# Nanobody mutations at the interface with an FCD domain-containing protein

The target is an FCD domain-containing protein, with the sequence: MTADLRRSLLELHRLLLDHQRRQVERISGRMSAAELLQAATEDLRFSWITELFGPIAALDAAHHDGDEAAAERATEQLRALLLEPDPEGGFGRRYLQVLQEEPAVVLVHRDVTAALR

The starting nanobody, numbered sequentially rather than by an antibody scheme, is: AVQLQASGGGFVQPGGSLRLSCAASGFTVGIFFMGWFRQAPGKEREFVSAIILLLGSTYYADSVKGRFTISRDNSKNTVYLQMNSLRAEDTATYYCAARAPRTRDQPPAKIYWGQGTQVTVSS

Predicted structure:
């Protein structure tokens, strides 16, 4: 995994988390930092983003351990999520919607998908 | 078993500095965030700072922004809280906390708490 891919994946995740925070804040008011961290780990409105976090964490751990087979499995999970997002899947439906709404996410998406190919 | 080992507390004069550390072990599914909470006598436990370990994103309570810095060890599940420009109001027991990521098919993991370490800021 290149440093550019890792950086872009982590930036993508950060942007999605920020997007979801803003959506919840529109309805429920400002979230403190503590409330955000609690929601990111337990609130179902954030659970779609966790589907991206898991494979990124697995890829990072595989790279750290020198486990090339685990790295390839995690990379294939990321390709499935990001190159052809399922419009009816939990992650893909939300992700495709965010791509229509957030120019910053589109830019990072282009970097990530170019690196995954 | 999950363990959080915190250290670095002590007594310091106002304007001084301390560095807290917390090492996590026993997490089989990884850790989403680690952080620090504090509790002064007669008050509720309050959030101080946290870091999402993989992302490096840092969060601070408004009362400590600009004075405290959270960081992590790249090769370990260890975090540090550098506390500068300490004030009497920072006197509290500081607790390390950690939480695993949510998996969609399972209930959320509980927050794991370390032993407290005392920070006392006084003349």
């Amino acid at each position: 995994m290149t440093a550019d891919l890792r950086r872009s994946l982590l930036e993508l995740h950060r942007l999605l988390l920020d997007h979801q925070r803003r959506q919840v804040e529109r309805i429920s008011g400002r979230m403190s930092a503590a409330e955000l961290l609690q929601a990111a780990t337990e609130d179902l409105r954030f659970s779609w983003i966790t589907e991206l976090f898991g494979p990124i964490a697995a890829l990072d751990a595989a790279h750290h351990d020198g486990d090339e087979a685990a790295a390839e499995r995690a990379t294939e999970q990321l390709r499935a999520l990001l190159l052809e997002p399922d419009p009816e899947g939990g992650f893909g439906r939300r992700y495709l919607q965010v791509l229509q709404e957030e120019p910053a996410v589109v830019l990072v998406h282009r970097d990530v998908t170019a690196a995954l190919r | 078993a999950v363990q959080l080992q915190a250290s670095g507390g002590g007594f310091v004069q106002p304007g001084g500095s301390l560095r807290l550390s917390c090492a996590a072990s026993g997490f089989t599914v990884g850790i989403f965030f680690m952080g620090w909470f504090r509790q002064a006598p007669g008050k509720e436990r309050e959030f101080v700072s946290a870091i999402i370990l993989l992302l490096g994103s840092t969060y601070y309570a408004d009362s400590v922004k600009g004075r405290f810095t959270i960081s992590r060890d790249n090769s370990k599940n260890t975090v540090y809280l550098q506390m500068n420009s300490l004030r009497a109001e920072d006197t509290a027991t500081y607790y390390c906390a950690a939480r695993a990521p949510r998996t969609r098919d399972q209930p959320p993991a509980k927050i794991y708490w370390g032993q407290g370490t005392q920070v006392t800021v006084s003349s």

All structures and outcomes here come from computational predictions of the interface, not from measurements.

## The CDR3 charges and CDR2 hydrophobic residues

Step 1 makes R99S in the binder's CDR3, and the variant ranks about level with the starting design. R99 forms a salt bridge with target E42 and a hydrogen bond to target T41. Serine keeps the hydrogen bond but loses E42, while several contacts shift elsewhere. The salt bridge therefore appears dispensable in this setting. The starting design remains the incumbent, the best design so far and the basis for the next step.

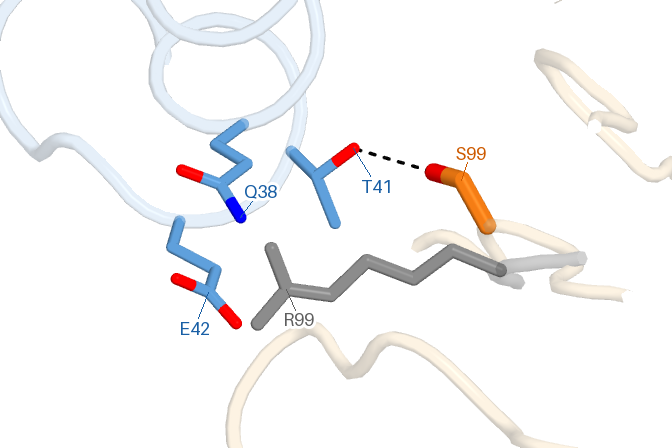
R99S near target Q38, T41 and E42, with the old side chain in gray, the new one in orange and target residues in blue. Only one of the repeated predictions is pictured each time, with dashes for its possible hydrogen bonds; only those that persist from model to model count as bonds in the text.

Step 2 combines L55F and Y59F in CDR2 with A100D and R104K in CDR3, and scores far below the incumbent. Originally, binder L55 meets target L10 and H13, Y59 lies against target A33, L36 and L37, A100 grazes target T41, and R104 pairs with target E51. The variant cannot be placed reliably on the target, so no single mutation can be blamed.

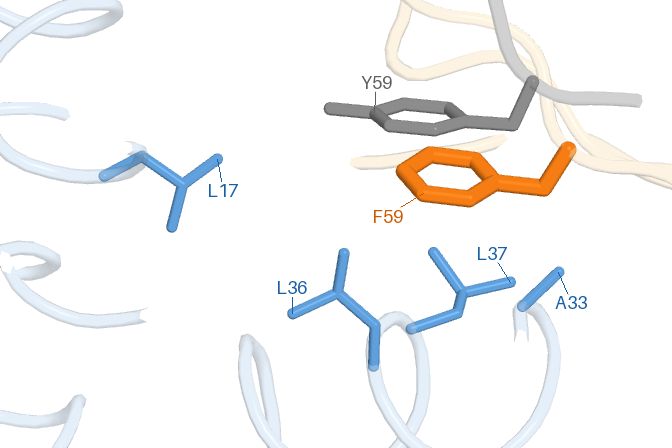
Y59F beside target L17, A33, L36 and L37.

Step 3, L54I in CDR2 with R104T in CDR3, gives a much poorer predicted binder. L54 nestles among target L10, F53, I56, A57 and D60. Isoleucine branches closer to the backbone and may fit this site less well, while threonine cannot replace the salt bridge to target E51. Both explanations are tentative because the variant's binding geometry is uncertain.

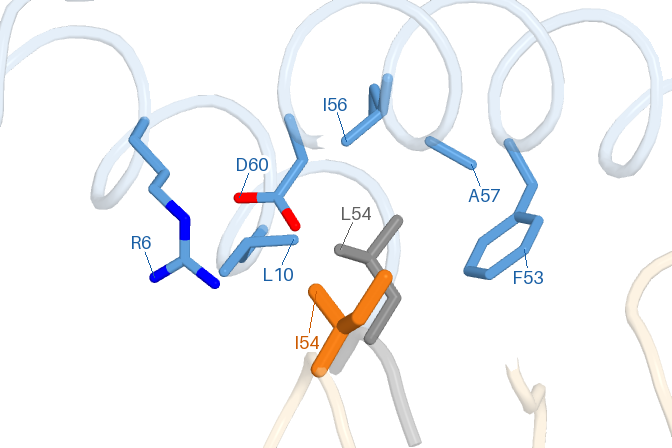
L54I among target L10, F53, I56, A57 and D60.

Step 4 tests L55F alone, which ranks worse than the incumbent. Phenylalanine retains the leucine's contacts with target L10 and H13 and also reaches target F53. The extra contact brings no benefit, perhaps because a rigid ring is too bulky for this site.

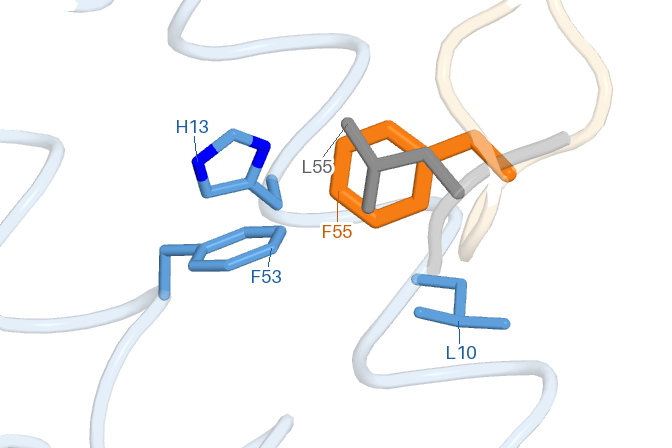
L55F with target L10, H13 and F53.

Step 5 makes L55I, which is predicted to improve binding. Isoleucine keeps target L10 and H13 and adds R14. Elsewhere, binder R102 gains a backbone hydrogen bond to target T50, and binder L54 loses contact with target D60. Since leucine and isoleucine are equal in size, the gain plausibly reflects side-chain shape. L55I is carried forward in the new incumbent.

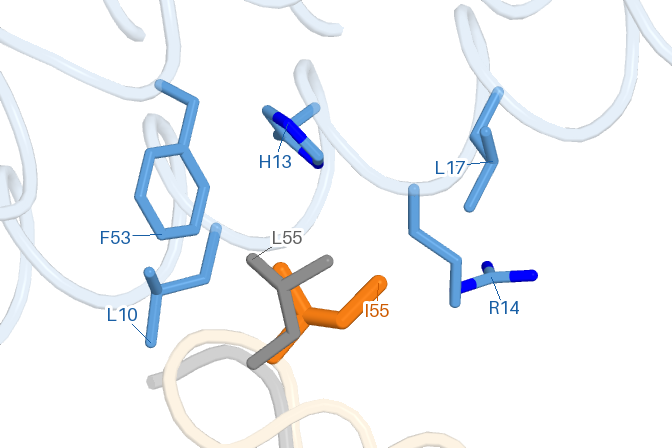
L55I with target L10, H13, R14, L17 and F53.

## The aromatic residues of CDR1 and CDR2 and their neighbors

Step 6 pairs the CDR2 mutations A50E and Y59I, and ranks far worse. In the incumbent, A50 lies at the edge of target L37, and Y59 covers target A33, L36 and L37. The prediction yields no dependable arrangement for the variant. A glutamate beside this nonpolar patch may be costly to bury, and isoleucine may cover it less fully than tyrosine.

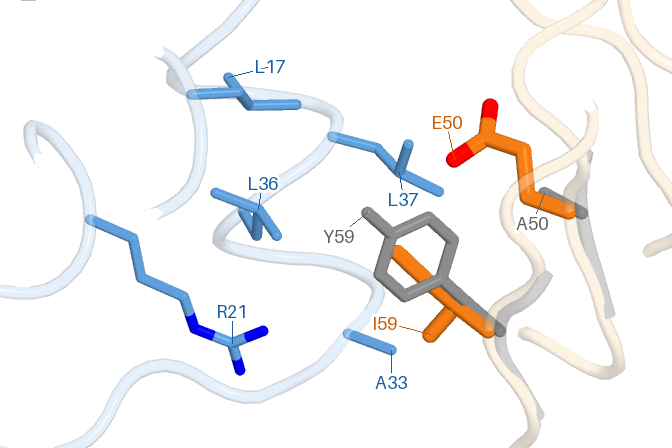
Y59I and A50E, overlaid on the earlier design's pose, near target R21, A33, L36 and L37.

In step 7, F32W in CDR1 and S57K in CDR2 are predicted to impair binding severely. Binder F32 sits against target A40, T41 and F53, while S57 only brushes target R14. The new contacts are unresolved. Tryptophan could crowd the phenylalanine's site, and lysine would bring a positive charge toward the target arginine, but these effects cannot be separated.

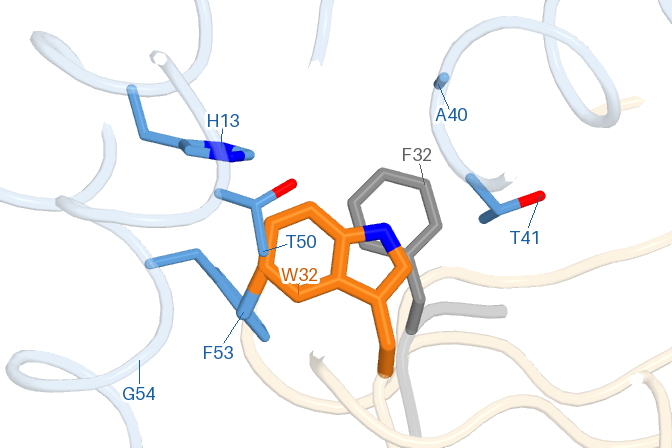
F32W near target H13, A40, T41 and F53.

Step 8 changes all three loops with F32Q, L54V, S57A and R102G, and scores far below the incumbent. Glutamine makes position 32 polar, and valine shortens the side chain facing target L10, F53 and I56. Alanine removes a hydroxyl near target R14, and glycine removes an arginine lying along target T41, E42 and L44. Lost packing is a reasonable inference, although the modelled complex is too uncertain to show it.

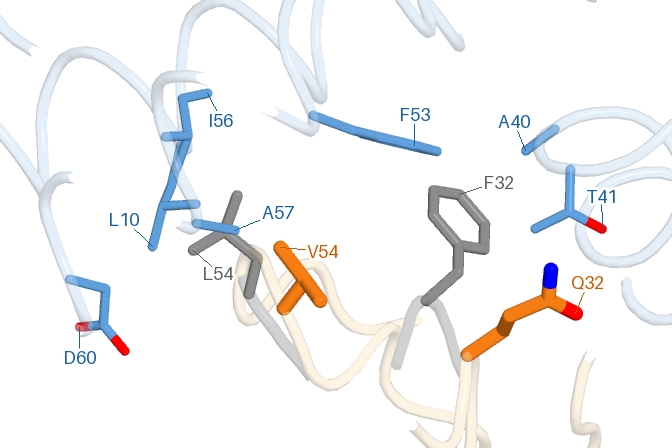
L54V and F32Q with target L10, A40, T41, F53 and I56.

Step 9 introduces F33K in CDR1 and S57G in CDR2, producing a far poorer predicted binder. F33 rests on target L37 and T41, whereas S57 has only marginal contact with the target. No trustworthy placement emerges for the variant. Lysine may be a poor partner for the target leucine, and glycine may loosen CDR2.

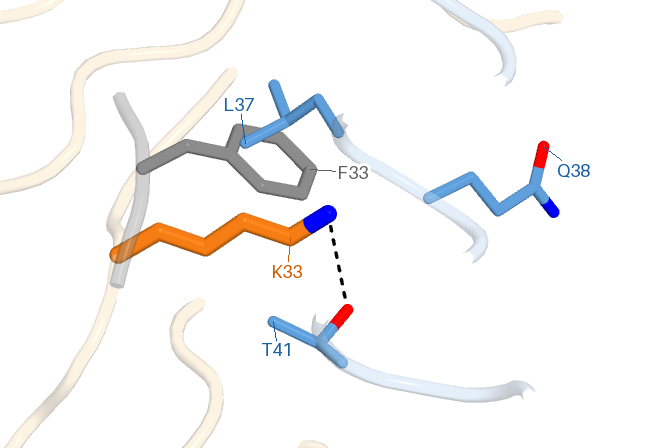
F33K beside target L37, Q38 and T41.

## CDR1 and CDR3 around target T41

Step 10 combines V29P, G30S and F33Y in CDR1 with R99K in CDR3, and scores above the incumbent. Binder positions 29 and 30, previously without stable contacts, now lightly touch target A57 and F53, respectively. Y33 preserves the ring's contacts with target L37 and T41. K99 keeps the arginine's interactions with target T41 and E42 and adds a hydrogen bond to target Q38.

Nearby, binder A109 gains contact with target E42. Binder R102 forms a backbone-to-backbone hydrogen bond with target T41, while losing its packing there and its hydrogen bonds to target E42 and T50. The bond to Q38 or a loop stiffened by proline could contribute, but no mutation is isolated. All four pass into the new incumbent.

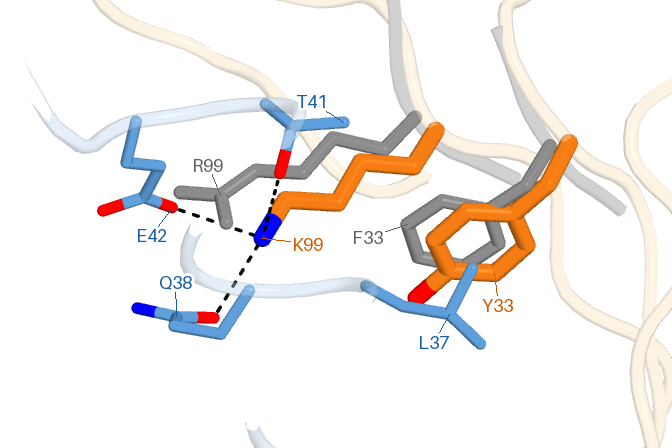
R99K and F33Y with target L37, Q38, T41 and E42.

Step 11 makes the single mutation F32L, which ranks far worse. Leucine reaches the same target residues as phenylalanine: A40, T41 and F53. Elsewhere, binder L54 trades target L10 for A57, K99 loses its bond to target Q38, and A109 leaves target E42. Hydrophobicity alone seems insufficient at position 32, where the flat ring may help seat the neighboring loops.

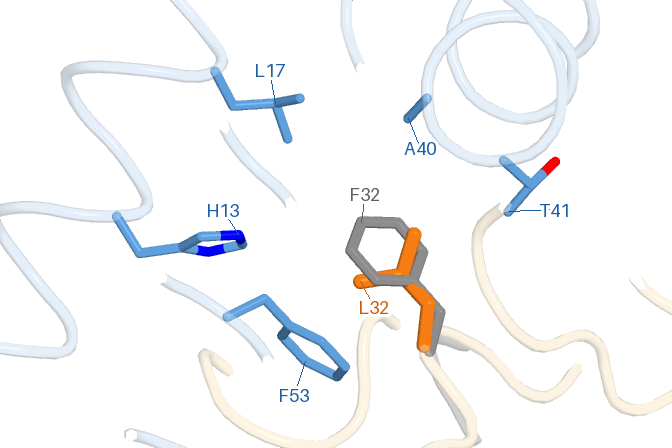
F32L among target H13, L17, A40, T41 and F53.

## The periphery and the contact loops

Step 12, T58A in CDR2 with P108R in CDR3, yields a better predicted binder. Neither position holds a persistent contact with the target in the incumbent or the variant, so the contacts do not explain the gain. Both mutations are kept in the new incumbent.

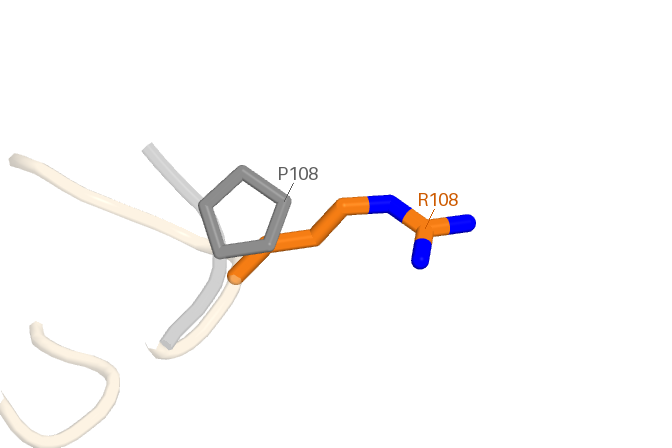
P108R, with no target residue close enough to be drawn.

Step 13 combines S30D with the reversions I55L, K99R and R108P, and is predicted to impair binding sharply. D30 still skims target F53, L55 retains target L10, H13 and R14, and position 108 still has no lasting contact. R99 keeps the salt bridge to target E42 but lacks the lysine's hydrogen bonds to target Q38 and T41. Binder A109 also loses target E42. The missing bonds may matter, though the new acidic charge and the other reversions could share responsibility.

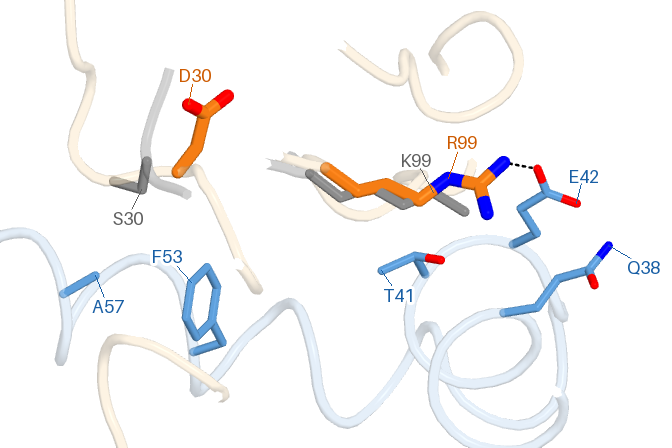
K99R and S30D with target Q38, T41, E42, F53 and A57.

With Y33I and K99T, step 14 scores far below the incumbent. Isoleucine removes the aromatic ring that meets target L37. Threonine is uncharged and probably too short to span target Q38, T41 and E42 as lysine does. The variant's position on the target is unreliable, and the earlier tolerance of serine at 99 cautions against blaming the lost charge alone.

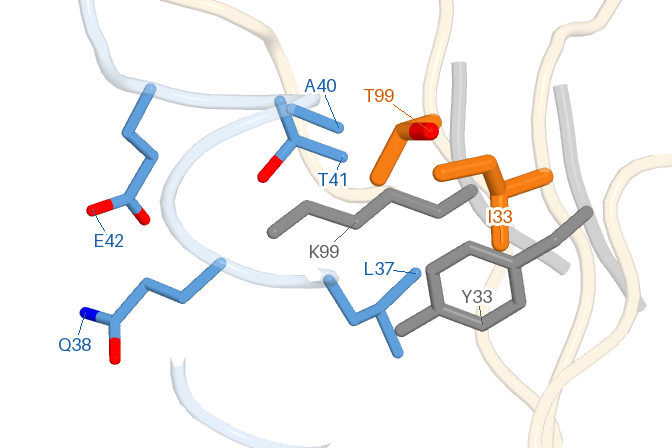
K99T and Y33I near target L37, Q38, T41 and E42.

Step 15 brings together I31R and F32I in CDR1 with I55E and Y59K in CDR2, and ranks much worse. Binder I31 makes only glancing contact with target F53, but F32, I55 and Y59 cover the patches around target A40, L10 and L37, respectively. The mutations remove aromatic rings and add charges to a largely nonpolar binding face. This probably disrupts packing, although no credible bound arrangement is available to confirm it.

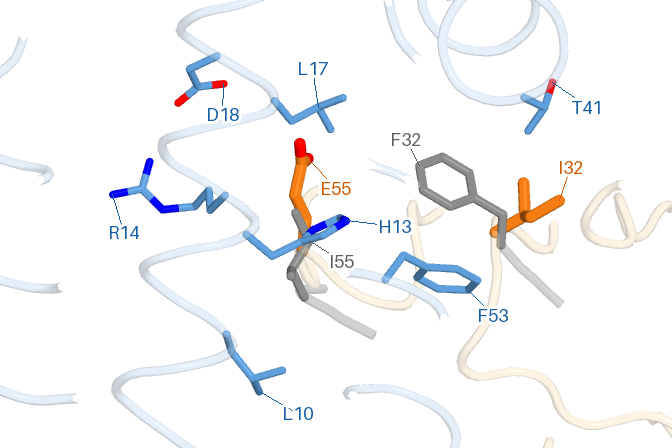
F32I and I55E, overlaid on the earlier design's pose, near target L10, H13, R14, T41 and F53.

Step 16 makes S57D in CDR2 and leaves predicted binding essentially unchanged. Where serine scarcely reaches target R14, aspartate lies against it and forms a salt bridge. Binder I55 gains a backbone hydrogen bond to R14 but loses target H13, and binder F32 picks up target L17. The cost of stripping water from the charges, or the lost H13 contact, may offset these additions. The incumbent is retained.

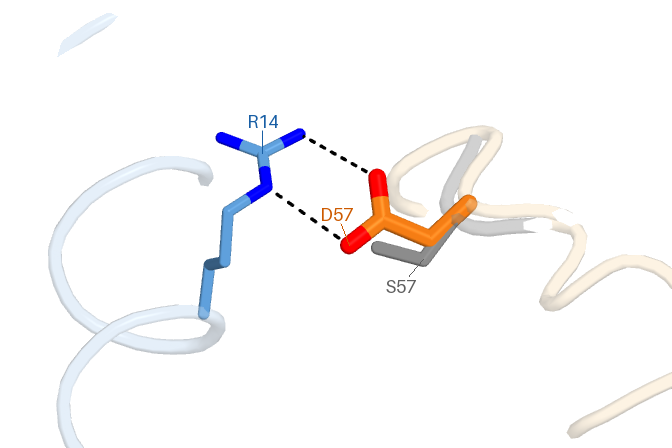
S57D beside target R14.

## The interface as a whole

The best design is the one from step 12, which carries V29P, G30S, F33Y, L55I, T58A, R99K and P108R. It ranks far better than the starting nanobody, and its interface is predicted with confidence.

Its sequence is: AVQLQASGGGFVQPGGSLRLSCAASGFTPSIFYMGWFRQAPGKEREFVSAIILLIGSAYYADSVKGRFTISRDNSKNTVYLQMNSLRAEDTATYYCAAKAPRTRDQPRAKIYWGQGTQVTVSS

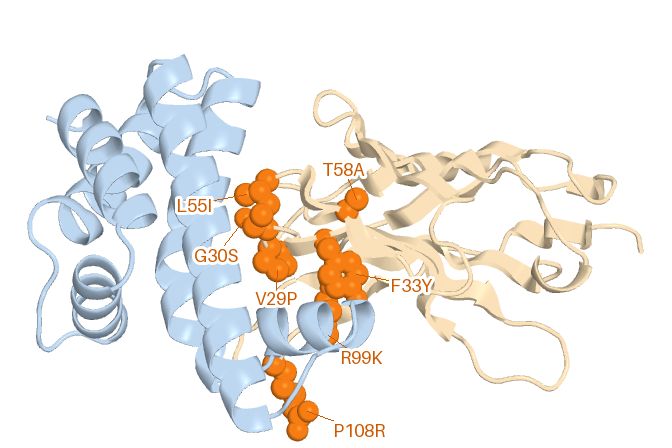
The final complex, with the target in pale blue, the binder in pale orange and side chains that differ from the start as orange spheres.

The predictions favor a binder that covers the target's helices with closely fitting hydrophobic side chains. The clearest preferences come from single mutations. At binder position 32, facing target A40, T41 and F53, phenylalanine is strongly preferred to leucine. At position 55, facing target L10, H13 and R14, isoleucine ranks above leucine, and leucine above phenylalanine. Binder L54 fills the site between target L10, F53, I56 and D60, while Y33, I52, Y59 and framework F47 surround target L37. Support for keeping these is less direct, because positions 33, 54 and 59 change only in combinations, and 47 and 52 are untested.

On the polar side, the favored design uses K99 to engage target Q38, T41 and E42, with P101, R102 and A109 adding nearby contacts and R104 pairing with target E51. Salt bridges alone are a weak guide, since neither removing one at position 99 nor adding one at 57 appreciably changes the ranking. The predictions argue against replacing the ring at 32, enlarging 55 to phenylalanine and, on the evidence of combined mutations, placing charges at binder positions 33, 50, 55 or 59, which face nonpolar parts of the target.